The starting design is an antibody Fv of 226 residues, modelled against a TIR domain-containing protein from Acinetobacter. All structures and binding changes described here are computational predictions, and none has been confirmed by measurement.

Target sequence: MKIFISYTLRDKTLTSQDFNKIIEQLKGHNIFIHFFNSDIDSHKKIREKILESDILLLVKTELTFQSKWVLDELTIANKAKIPIFFTTIEDIRNH

Starting design: VH: QVQLVQSGAEVKKPGASVKVSCKAFGYTFIYYGIHWVRQAPGQGLEWVGWIDPRTGKTNYAQKFQGRVTMTRDTSISTAYMELSRLRSDDTAVYYCARTGPPEYELAIWGQGTMVTVSS VL: DIQMTQSPSSVSASVGDRVTIACRASESIRFYLNWYQQRPGKAPQLLILAADDLESGVPSRFSGSGSGTDFTLTINSLQPEDFATYYCQQDYQSPYTFGGGTKLEIK

Structure prediction before any mutation:
């Protein structure tokens, strides 16, 4: 399954260790996290990554819905009828 | 506390090369891109390129392809920009800048490095 | 490459005036537009990101608007410290090009 990970660093709660846990917990799927793919320097390419995904997984933190980048990604997924799922930092760390 | 500190002013002759350094403080160097922007005297801002410190991958504006090389040394949290075959119209202040918490905006700037190319 | 065009190139205004600066992209950049302020002899400073989101510490007299190709920076009730050069920049895709700048001068 192709999974796009949507997140914000605005509230400074997510760390590289959290992203590594996501990759481990979703082992067996094709995971895209822009944090580990900073050489993708076009939001057009980010949109293409969403459009080719089977689901979008949103990592919710306190300021998630104040991020225009997250909201844009959710809009793209919703318009393309890509299922959106939510998780939290607590869920990530406790699995 | 997050800070970019650049190397000092340079005076060069046409045809020479210059290498400007940009040392990062107060954050994890490899997680944020470093952009280079220049400004000729009395002129506007011009994007030169950027480097991903994690991978060393670069992207340069077309105007500088073949003359600019951006590198980094992750052990000392330092990025470099080298410009070769200097011409008088390369006279400018060269800035390094880092992205802010949301992606690509240039929230943190170095103090600038004046490069003067005179015949 | 995405070309960014600012207008006007300069504007004269008085303290207390309202000033509007325009920025146009050669193709849609959605909301990926930043504004910078540069005072003489200083490095640029980020003023607005994502078209309309003020950077921390920026006075509320500054506002941004627009999406797609047409963007506006508005300064309400100019203060003496606002006389500077303003640049827009797209960060939608590399090369992350700047507008030509707008110099705001005291009348």
């Amino acid at each position: 399954m192709k999974i796009f990970i949507s997140y914000t660093l605005r509230d400074k709660t997510l760390t590289s260790q959290d992203f590594n846990k996501i990759i481990e917990q979703l082992k067996g799927h094709n995971i895209f996290i822009h944090f580990f793919n900073s050489d993708i320097d076009s939001h057009k390419k980010i949109r293409e990554k969403i459009l080719e995904s089977d689901i979008l997984l949103l990592v919710k933190t306190e300021l998630t819905f104040q991020s225009k980048w997250v909201l844009d990604e959710l809009t793209i997924a919703n318009k393309a009828k890509i299922p959106i799922f939510f998780t939290t930092i607590e869920d990530i760390r406790n699995h | 506390q997050v800070q970019l500190v650049q190397s000092g002013a340079e005076v060069k002759k046409p045809g020479a090369s210059v290498k400007v350094s940009c040392k990062a403080f107060g954050y994890t160097f490899i997680y944020y891109g470093i952009h280079w922007v220049r400004q000729a005297p009395g002129q506007g801002l011009e994007w030169v390129g950027w480097i991903d410190p994690r991978t060393g991958k670069t992207n340069y504006a077309q105007k500088f392809q073949g003359r600019v090389t951006m590198t980094r040394d992750t052990s000392i949290s330092t990025a470099y920009m080298e410009l070769s075959r200097l011409r008088s119209d390369d006279t400018a202040v060269y800035y390094c800048a880092r992205t802010g918490p949301p992606e690509y905006e240039l929230a943190i700037w170095g103090q600038g490095t004046m490069v003067t190319v005179s015949s | 490459d995405i070309q960014m065009t600012q207008s006007p190139s300069s504007v004269s205004a008085s303290v207390g005036d309202r000033v509007t600066i325009a920025c146009r992209a050669s193709e849609s950049i959605r909301f990926y537009l930043n504004w910078y302020q540069q005072r003489p002899g200083k490095a640029p400073q980020l003023l607005i990101l994502a078209a309309d989101d003020l950077e921390s510490g920026v006075p509320s007299r500054f506002s941004g608007s627009g999406s797609g190709t047409d963007f506006t920076l508005t300064i309400n009730s100019l203060q003496p410290e606002d006389f500077a050069t303003y640049y827009c920049q797209q960060d939608y895709q590399s090369p992350y090009t700047f507008g030509g700048g707008t110099k705001l001068e005291i009348k």

Numbering is sequential along each chain and follows no antibody scheme. Binder residues are labelled heavy or light, and all others belong to the target.

The heavy chain sits over target His34 to Asp41. Heavy Trp50 and heavy Asn59 hydrogen-bond to Asp41, heavy Lys57 pairs with Asp39, and heavy Tyr104 reaches His34. The light chain makes backbone hydrogen bonds with Asp41 and His43 and surrounds Trp69 with nonpolar and aromatic side chains. Light Asp52 and light Asp53 form salt bridges with Lys68 and Arg10, respectively.

Each mutant adds two substitutions to the best design so far, called the parent sequence, so its outcome belongs to the pair.

## Mutant 1: heavy 57 and 104

When heavy K57E and Y104S are applied, predicted binding weakens. The parent's heavy Lys57 forms a salt bridge with Asp39, while heavy Tyr104 hydrogen-bonds to His34 and the Ile40 backbone. The mutant cannot be placed reliably, but glutamate plausibly repels Asp39 and serine leaves a gap.

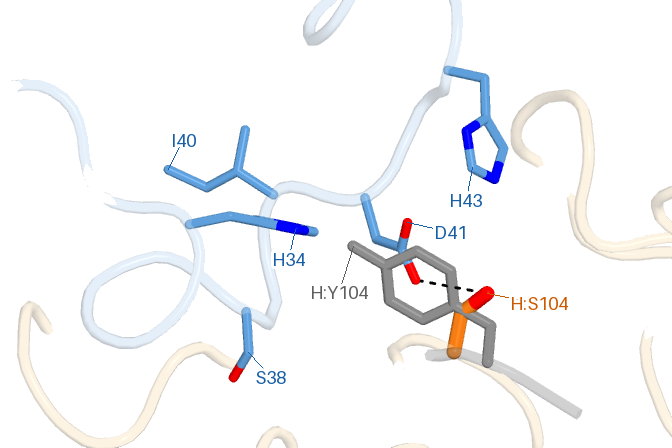
Heavy Y104S near target His34, Ile40 and Asp41, with the old side chain gray, the new one orange and target residues blue. The close-ups each come from a single predicted structure, whose polar contacts are dashed; some don't hold up in repeat predictions, and the text doesn't count them.

## Mutant 2: heavy 31, light 52

Predicted binding after heavy Y31I and light D52Q remains comparable. Heavy Tyr31 rests on Ser16 and Phe35, whereas isoleucine only grazes Leu9, and glutamine gives up the Lys68 salt bridge. New packing by heavy Arg54 on Phe35 and light Asp53 on Lys68 may compensate. The parent sequence stays.

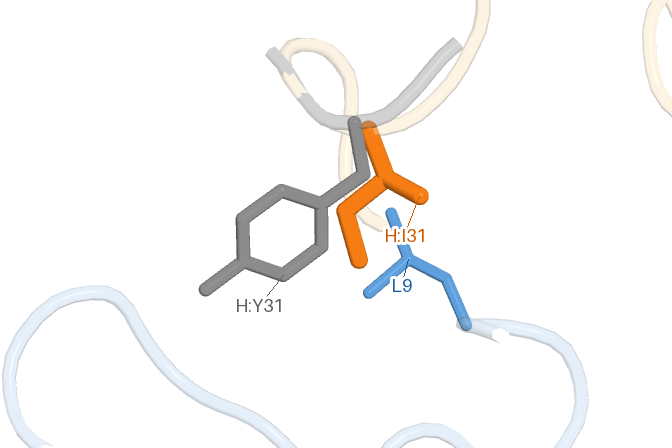
Heavy Y31I beside target Leu9, with the old binder laid onto the new pose.

## Mutant 3: light 32 and 52

Under light Y32R and D52N, modelled binding is preserved. Arginine keeps the tyrosine's contact with Trp69 but loses His43 and Asp72, and asparagine turns the Lys68 salt bridge into a hydrogen bond. The charge at light 52 again looks dispensable. Neither substitution is kept.

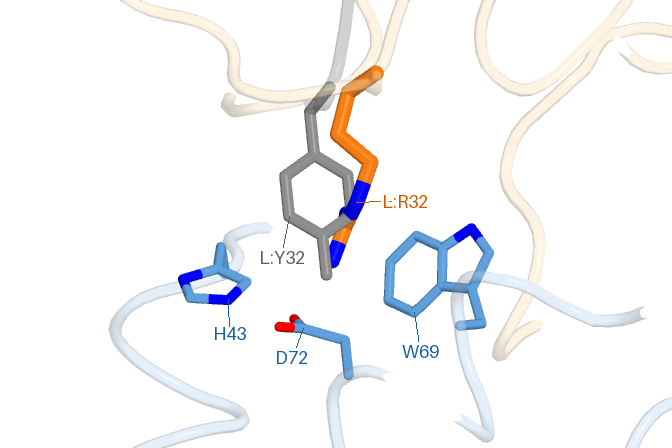
Light Y32R with target His43, Trp69 and Asp72.

## Mutant 4: heavy 50, light 91

With heavy W50H and light D91S, the predicted interaction benefits. Heavy Trp50 spreads across Ser38, Asp39 and Asp41; histidine keeps just the packing and hydrogen bond with Asp41. Light Asp91 only brushes His43, and serine makes no lasting contact. A smaller polar ring and one less negative charge may suit this acidic target loop. Both substitutions enter the parent sequence.

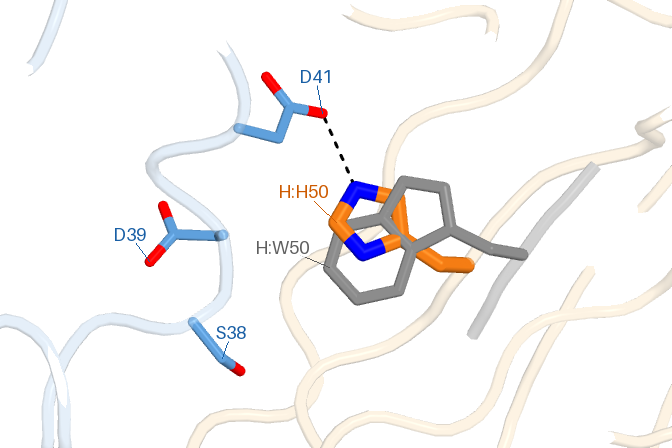
Heavy W50H with target Ser38, Asp39 and Asp41.

## Mutant 5: heavy 54 and 104

Given heavy R54W and Y104Q, the Fv is expected to bind much less strongly. In the parent, heavy Arg54 hydrogen-bonds to the Phe36 backbone, and heavy Tyr104 to His34 and the Ser38 and Ile40 backbones. Disturbing both may loosen the whole segment, though there is no dependable pose to check.

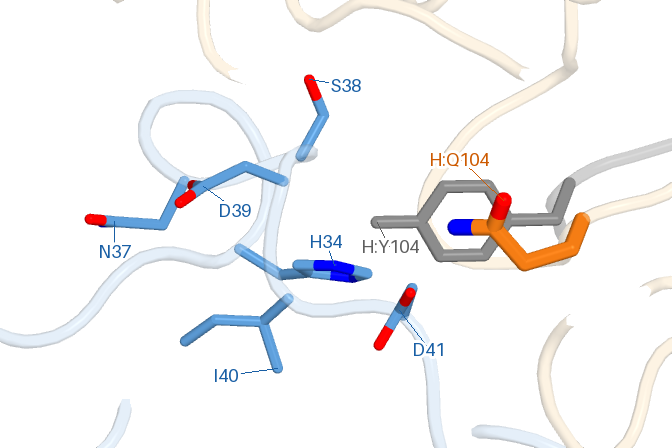
Heavy Y104Q with target His34, Ser38 and Ile40.

## Mutant 6: heavy 54 and 104 again

Combining heavy R54L with Y104I sharply reduces predicted binding. Neither new side chain can form the hydrogen bonds that arginine and tyrosine make. Their loss is a possible cause, but again the complex cannot be modelled with confidence.

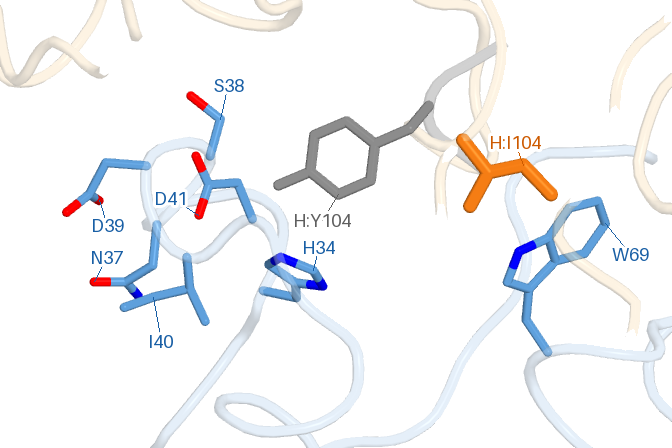
Heavy Y104I near target His34, Ser38 and Ile40, with the mutant laid onto the earlier design's pose.

## Mutant 7: heavy 52, light 91

When heavy D52S and light S91D are applied, predicted binding persists about unchanged. Heavy Ser52 replaces a like-charge approach to Asp39 with a hydrogen bond, and light Asp91 makes a backbone bond with His43. However, heavy Lys57 loses its salt bridge and heavy His50 its bond to Asp41, perhaps cancelling the gains. The parent sequence stays.

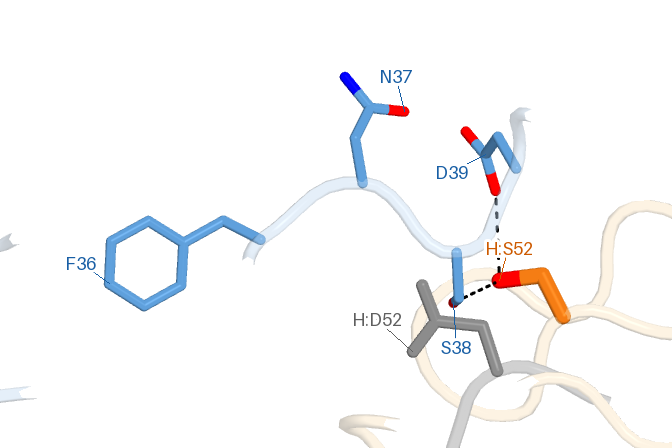
Heavy D52S with target Ser38 and Asp39.

## Mutant 8: heavy 104, light 92

Computed binding after heavy Y104I and light Y92L deteriorates. Light Leu92 retains the backbone bond and packing with His43, losing a side-chain hydrogen bond. Heavy Ile104 abandons His34, Ser38 and Ile40 and merely skims Trp69, which makes it the likelier cause.

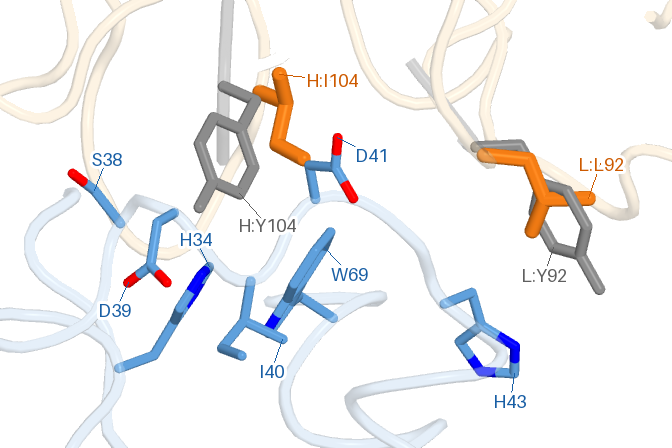
Heavy Y104I and light Y92L with target His34, His43 and Trp69.

## Mutant 9: heavy 104, light 93

Under heavy Y104L and light Q93D, predicted binding is improved. Leucine trades the tyrosine's hydrogen bonds for packing against His34, Asp41, Ser42 and His43. Isoleucine, which branches closer to the backbone, does not make these contacts in mutant 8, so shape appears to matter. Light Asp93 exchanges the glutamine's contact with Ser42 for a salt bridge with Lys44. Both substitutions are carried forward.

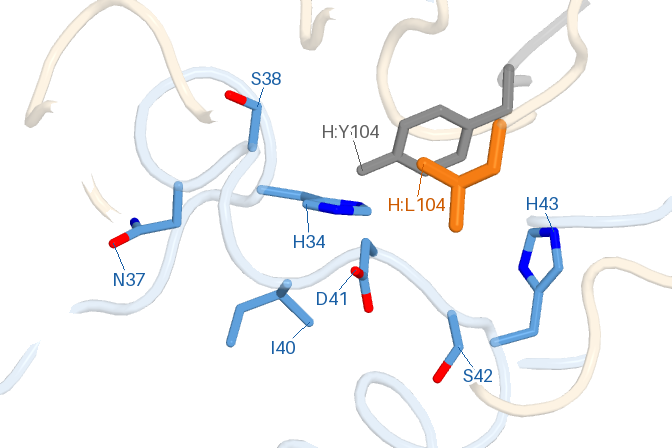
Heavy Y104L with target His34, Asp41, Ser42 and His43.

## Mutant 10: heavy 31 and 52

With heavy Y31M and D52L, the modelled interaction suffers. Methionine keeps Phe35 and reaches Thr15 but leaves Ser16 and Phe36. Leucine removes the like charge near Asp39, along with hydrogen bonds to Ser38 and the Asp39 backbone. Since serine is tolerated in mutant 7, heavy 52 probably needs a polar side chain.

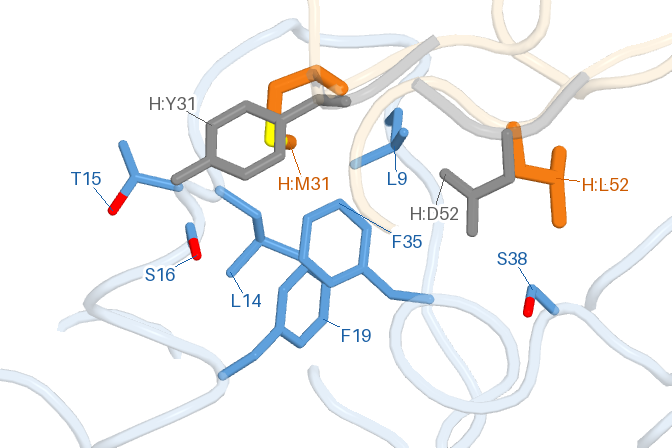
Heavy Y31M and D52L near target Ser16, Phe35 and Ser38, with the old binder laid onto the new pose.

## Mutant 11: heavy 57, light 93

If it carries heavy K57Y and light D93L, the Fv is predicted to bind less strongly. The new side chains still lie against Asp39 and Lys44, respectively, but both salt bridges disappear. Packing alone seems a poor replacement for complementary charge here.

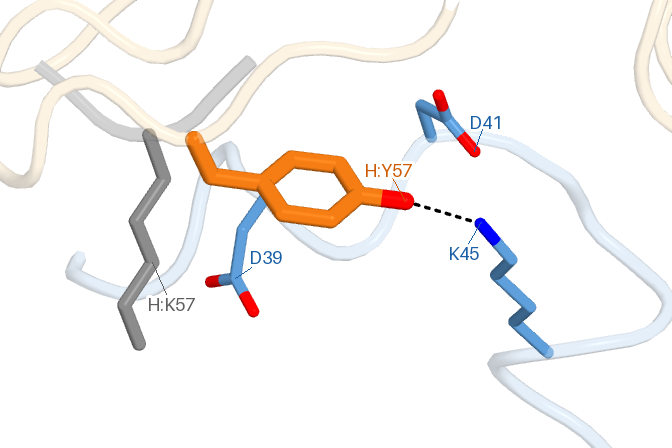
Heavy K57Y with target Asp39, Asp41 and Lys45.

## Mutant 12: heavy 102 and 104

The effect of heavy P102S and L104T is a large drop in predicted binding. Serine contacts Trp69 where proline touched Tyr7, and threonine loses all of the leucine's packing. The pose shifts, and heavy His50 and heavy Asp52 lose bonds to the target backbone. The proline and leucine may together hold CDR-H3 in position.

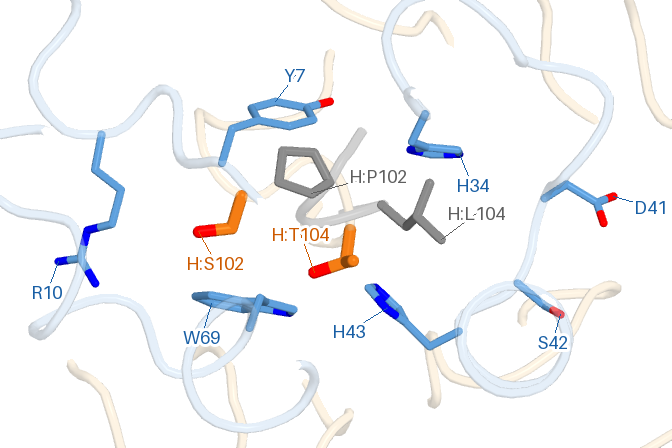
Heavy L104T and P102S with target Tyr7, His34, His43 and Trp69.

## Mutant 13: heavy 31 and 101

When heavy Y31F and P101F are applied, binding is expected to weaken. Heavy Phe31 retains the tyrosine's partners, but heavy Phe101 meets Leu9 in place of His34 and Phe35. Light Leu49 and light Ala50 also come off Trp69. The contacts point more toward the proline substitution.

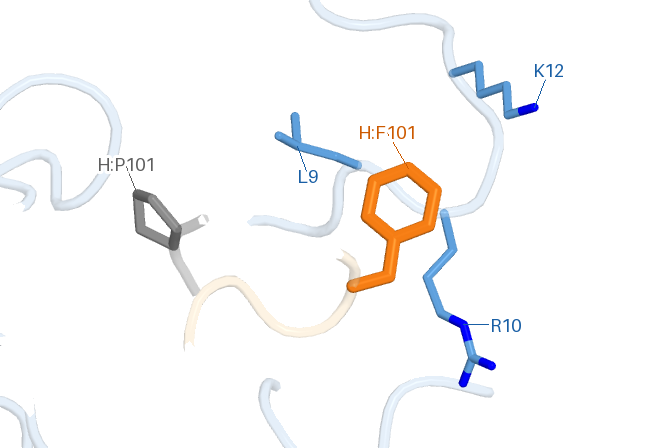
Heavy P101F near target Leu9, Arg10 and Lys12, with the old binder laid onto the new pose.

## Mutant 14: light 30 and 94

Predicted binding after light R30Y and S94T improves. Light Arg30 pairs with Asp72, whereas tyrosine lies against Arg47, and an aromatic ring may be a better neighbor for that positive charge. Threonine, like serine, only grazes Asp41 and Ser42, adding a faint touch on Lys45, so its contacts explain little. Both substitutions join the parent sequence.

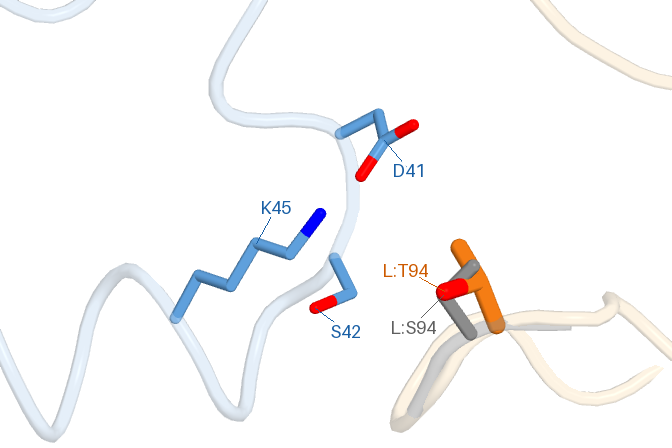
Light S94T with target Asp41, Ser42 and Lys45.

## Mutant 15: heavy 31 and 104

Under heavy Y31F and L104P, computed binding is severely impaired. Proline keeps only His43 of the leucine's partners, while heavy Pro101 leaves His34 and Phe35 and heavy Glu103 loses its backbone bond to His43. This suggests a distorted CDR-H3. Heavy Phe31 also loses Phe36 and the backbone bond to Ser38.

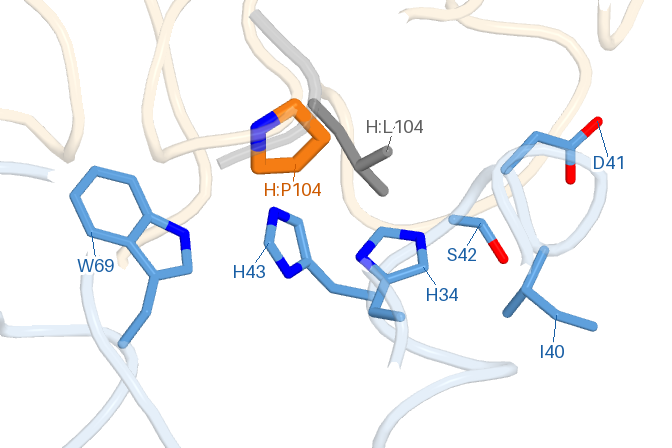
Heavy L104P with target His34, Asp41, Ser42 and His43.

## Mutant 16: heavy 33, light 32

With heavy G33L and light Y32D, the predicted interaction suffers. Leucine presses against Ser38 and Asp41 where glycine makes almost no contact, possibly crowding its neighbors, since heavy Tyr31 loses its Ser38 bond. Aspartate hydrogen-bonds to His43 but forfeits the tyrosine's bond to Asp72, an unsuitable partner for another acid.

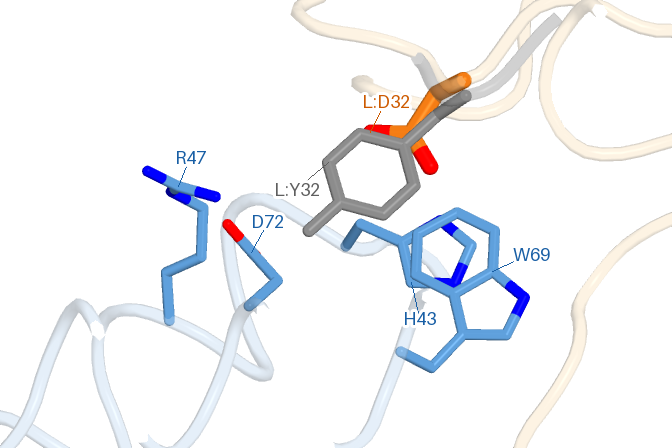
Light Y32D with target His43, Trp69 and Asp72.

## Mutant 17: heavy 104, light 30

Given heavy L104F and light Y30P, the Fv is expected to bind less strongly. Phenylalanine keeps the leucine's partners and adds Ile40 and Ile46, but proline gives up Arg47 and heavy Glu103 loses its His43 bond. The extra packing apparently does not offset these losses, although phenylalanine itself may be acceptable.

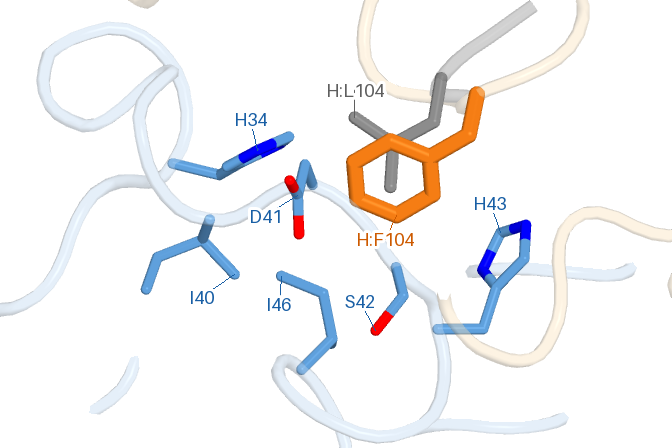
Heavy L104F with target His34, Ile40, His43 and Ile46.

## Mutant 18: heavy 31 and 50

Together, heavy Y31F and H50W reduce predicted binding. Phenylalanine holds only Phe35 of the tyrosine's partners. Tryptophan still covers Asp39 and Asp41 but lacks the histidine's hydrogen bonds to Asp41 and the Ser38 backbone. Like mutant 4, this suggests a preference for histidine without isolating it.

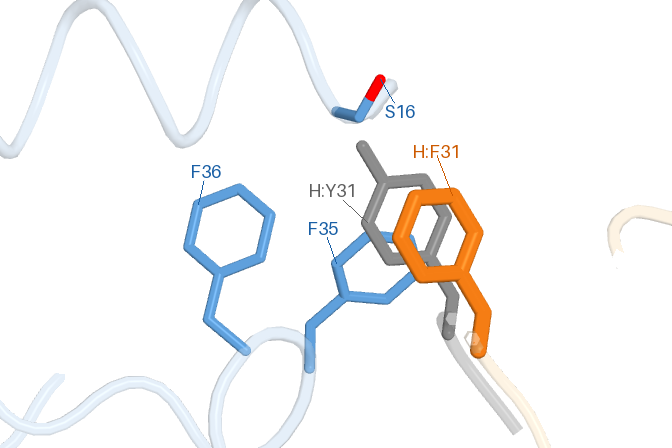
Heavy Y31F with target Ser16, Phe35 and Phe36.

## The resulting design

Mutant 14 is the best overall and is predicted to bind far better than the start. It carries heavy W50H and Y104L with light R30Y, D91S, Q93D and S94T, and its interface is modelled with confidence.

Final sequence: VH: QVQLVQSGAEVKKPGASVKVSCKAFGYTFIYYGIHWVRQAPGQGLEWVGHIDPRTGKTNYAQKFQGRVTMTRDTSISTAYMELSRLRSDDTAVYYCARTGPPELELAIWGQGTMVTVSS VL: DIQMTQSPSSVSASVGDRVTIACRASESIYFYLNWYQQRPGKAPQLLILAADDLESGVPSRFSGSGSGTDFTLTINSLQPEDFATYYCQQSYDTPYTFGGGTKLEIK

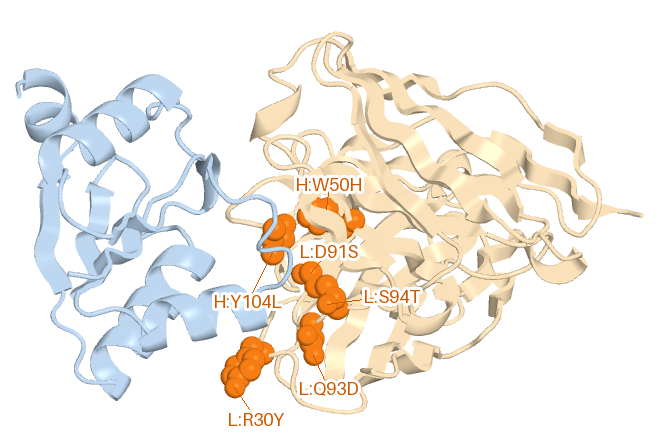
The whole final complex, with the target pale blue, the binder pale orange and side chains that differ from the start as orange spheres.

## What this target wants

The predictions favor a binder that grips the target from Ser38 to Lys44 with both chains. At the center, they favor leucine at heavy 104 against His34 and Asp41 to His43, supported by prolines at heavy 101 and 102. Around it they favor polar side chains: histidine at heavy 50, aspartate or serine at heavy 52, lysine at heavy 57 for Asp39, and aspartate at light 93 for Lys44. Tyrosines suit the flanks, at heavy 31 over Phe35 and Phe36 and at light 30 against Arg47, while light Phe31 and light Leu49 cover Trp69. Light 52 tolerates neutral amides.

Because substitutions come in pairs, the cautions are inferences too. The predictions disfavor serine, glutamine, threonine, isoleucine and proline at heavy 104, bulk at heavy 33 and 101, an acid at light 32, and hydrophobic replacements for the side chains that bond to Ser38, Asp39 and Lys44.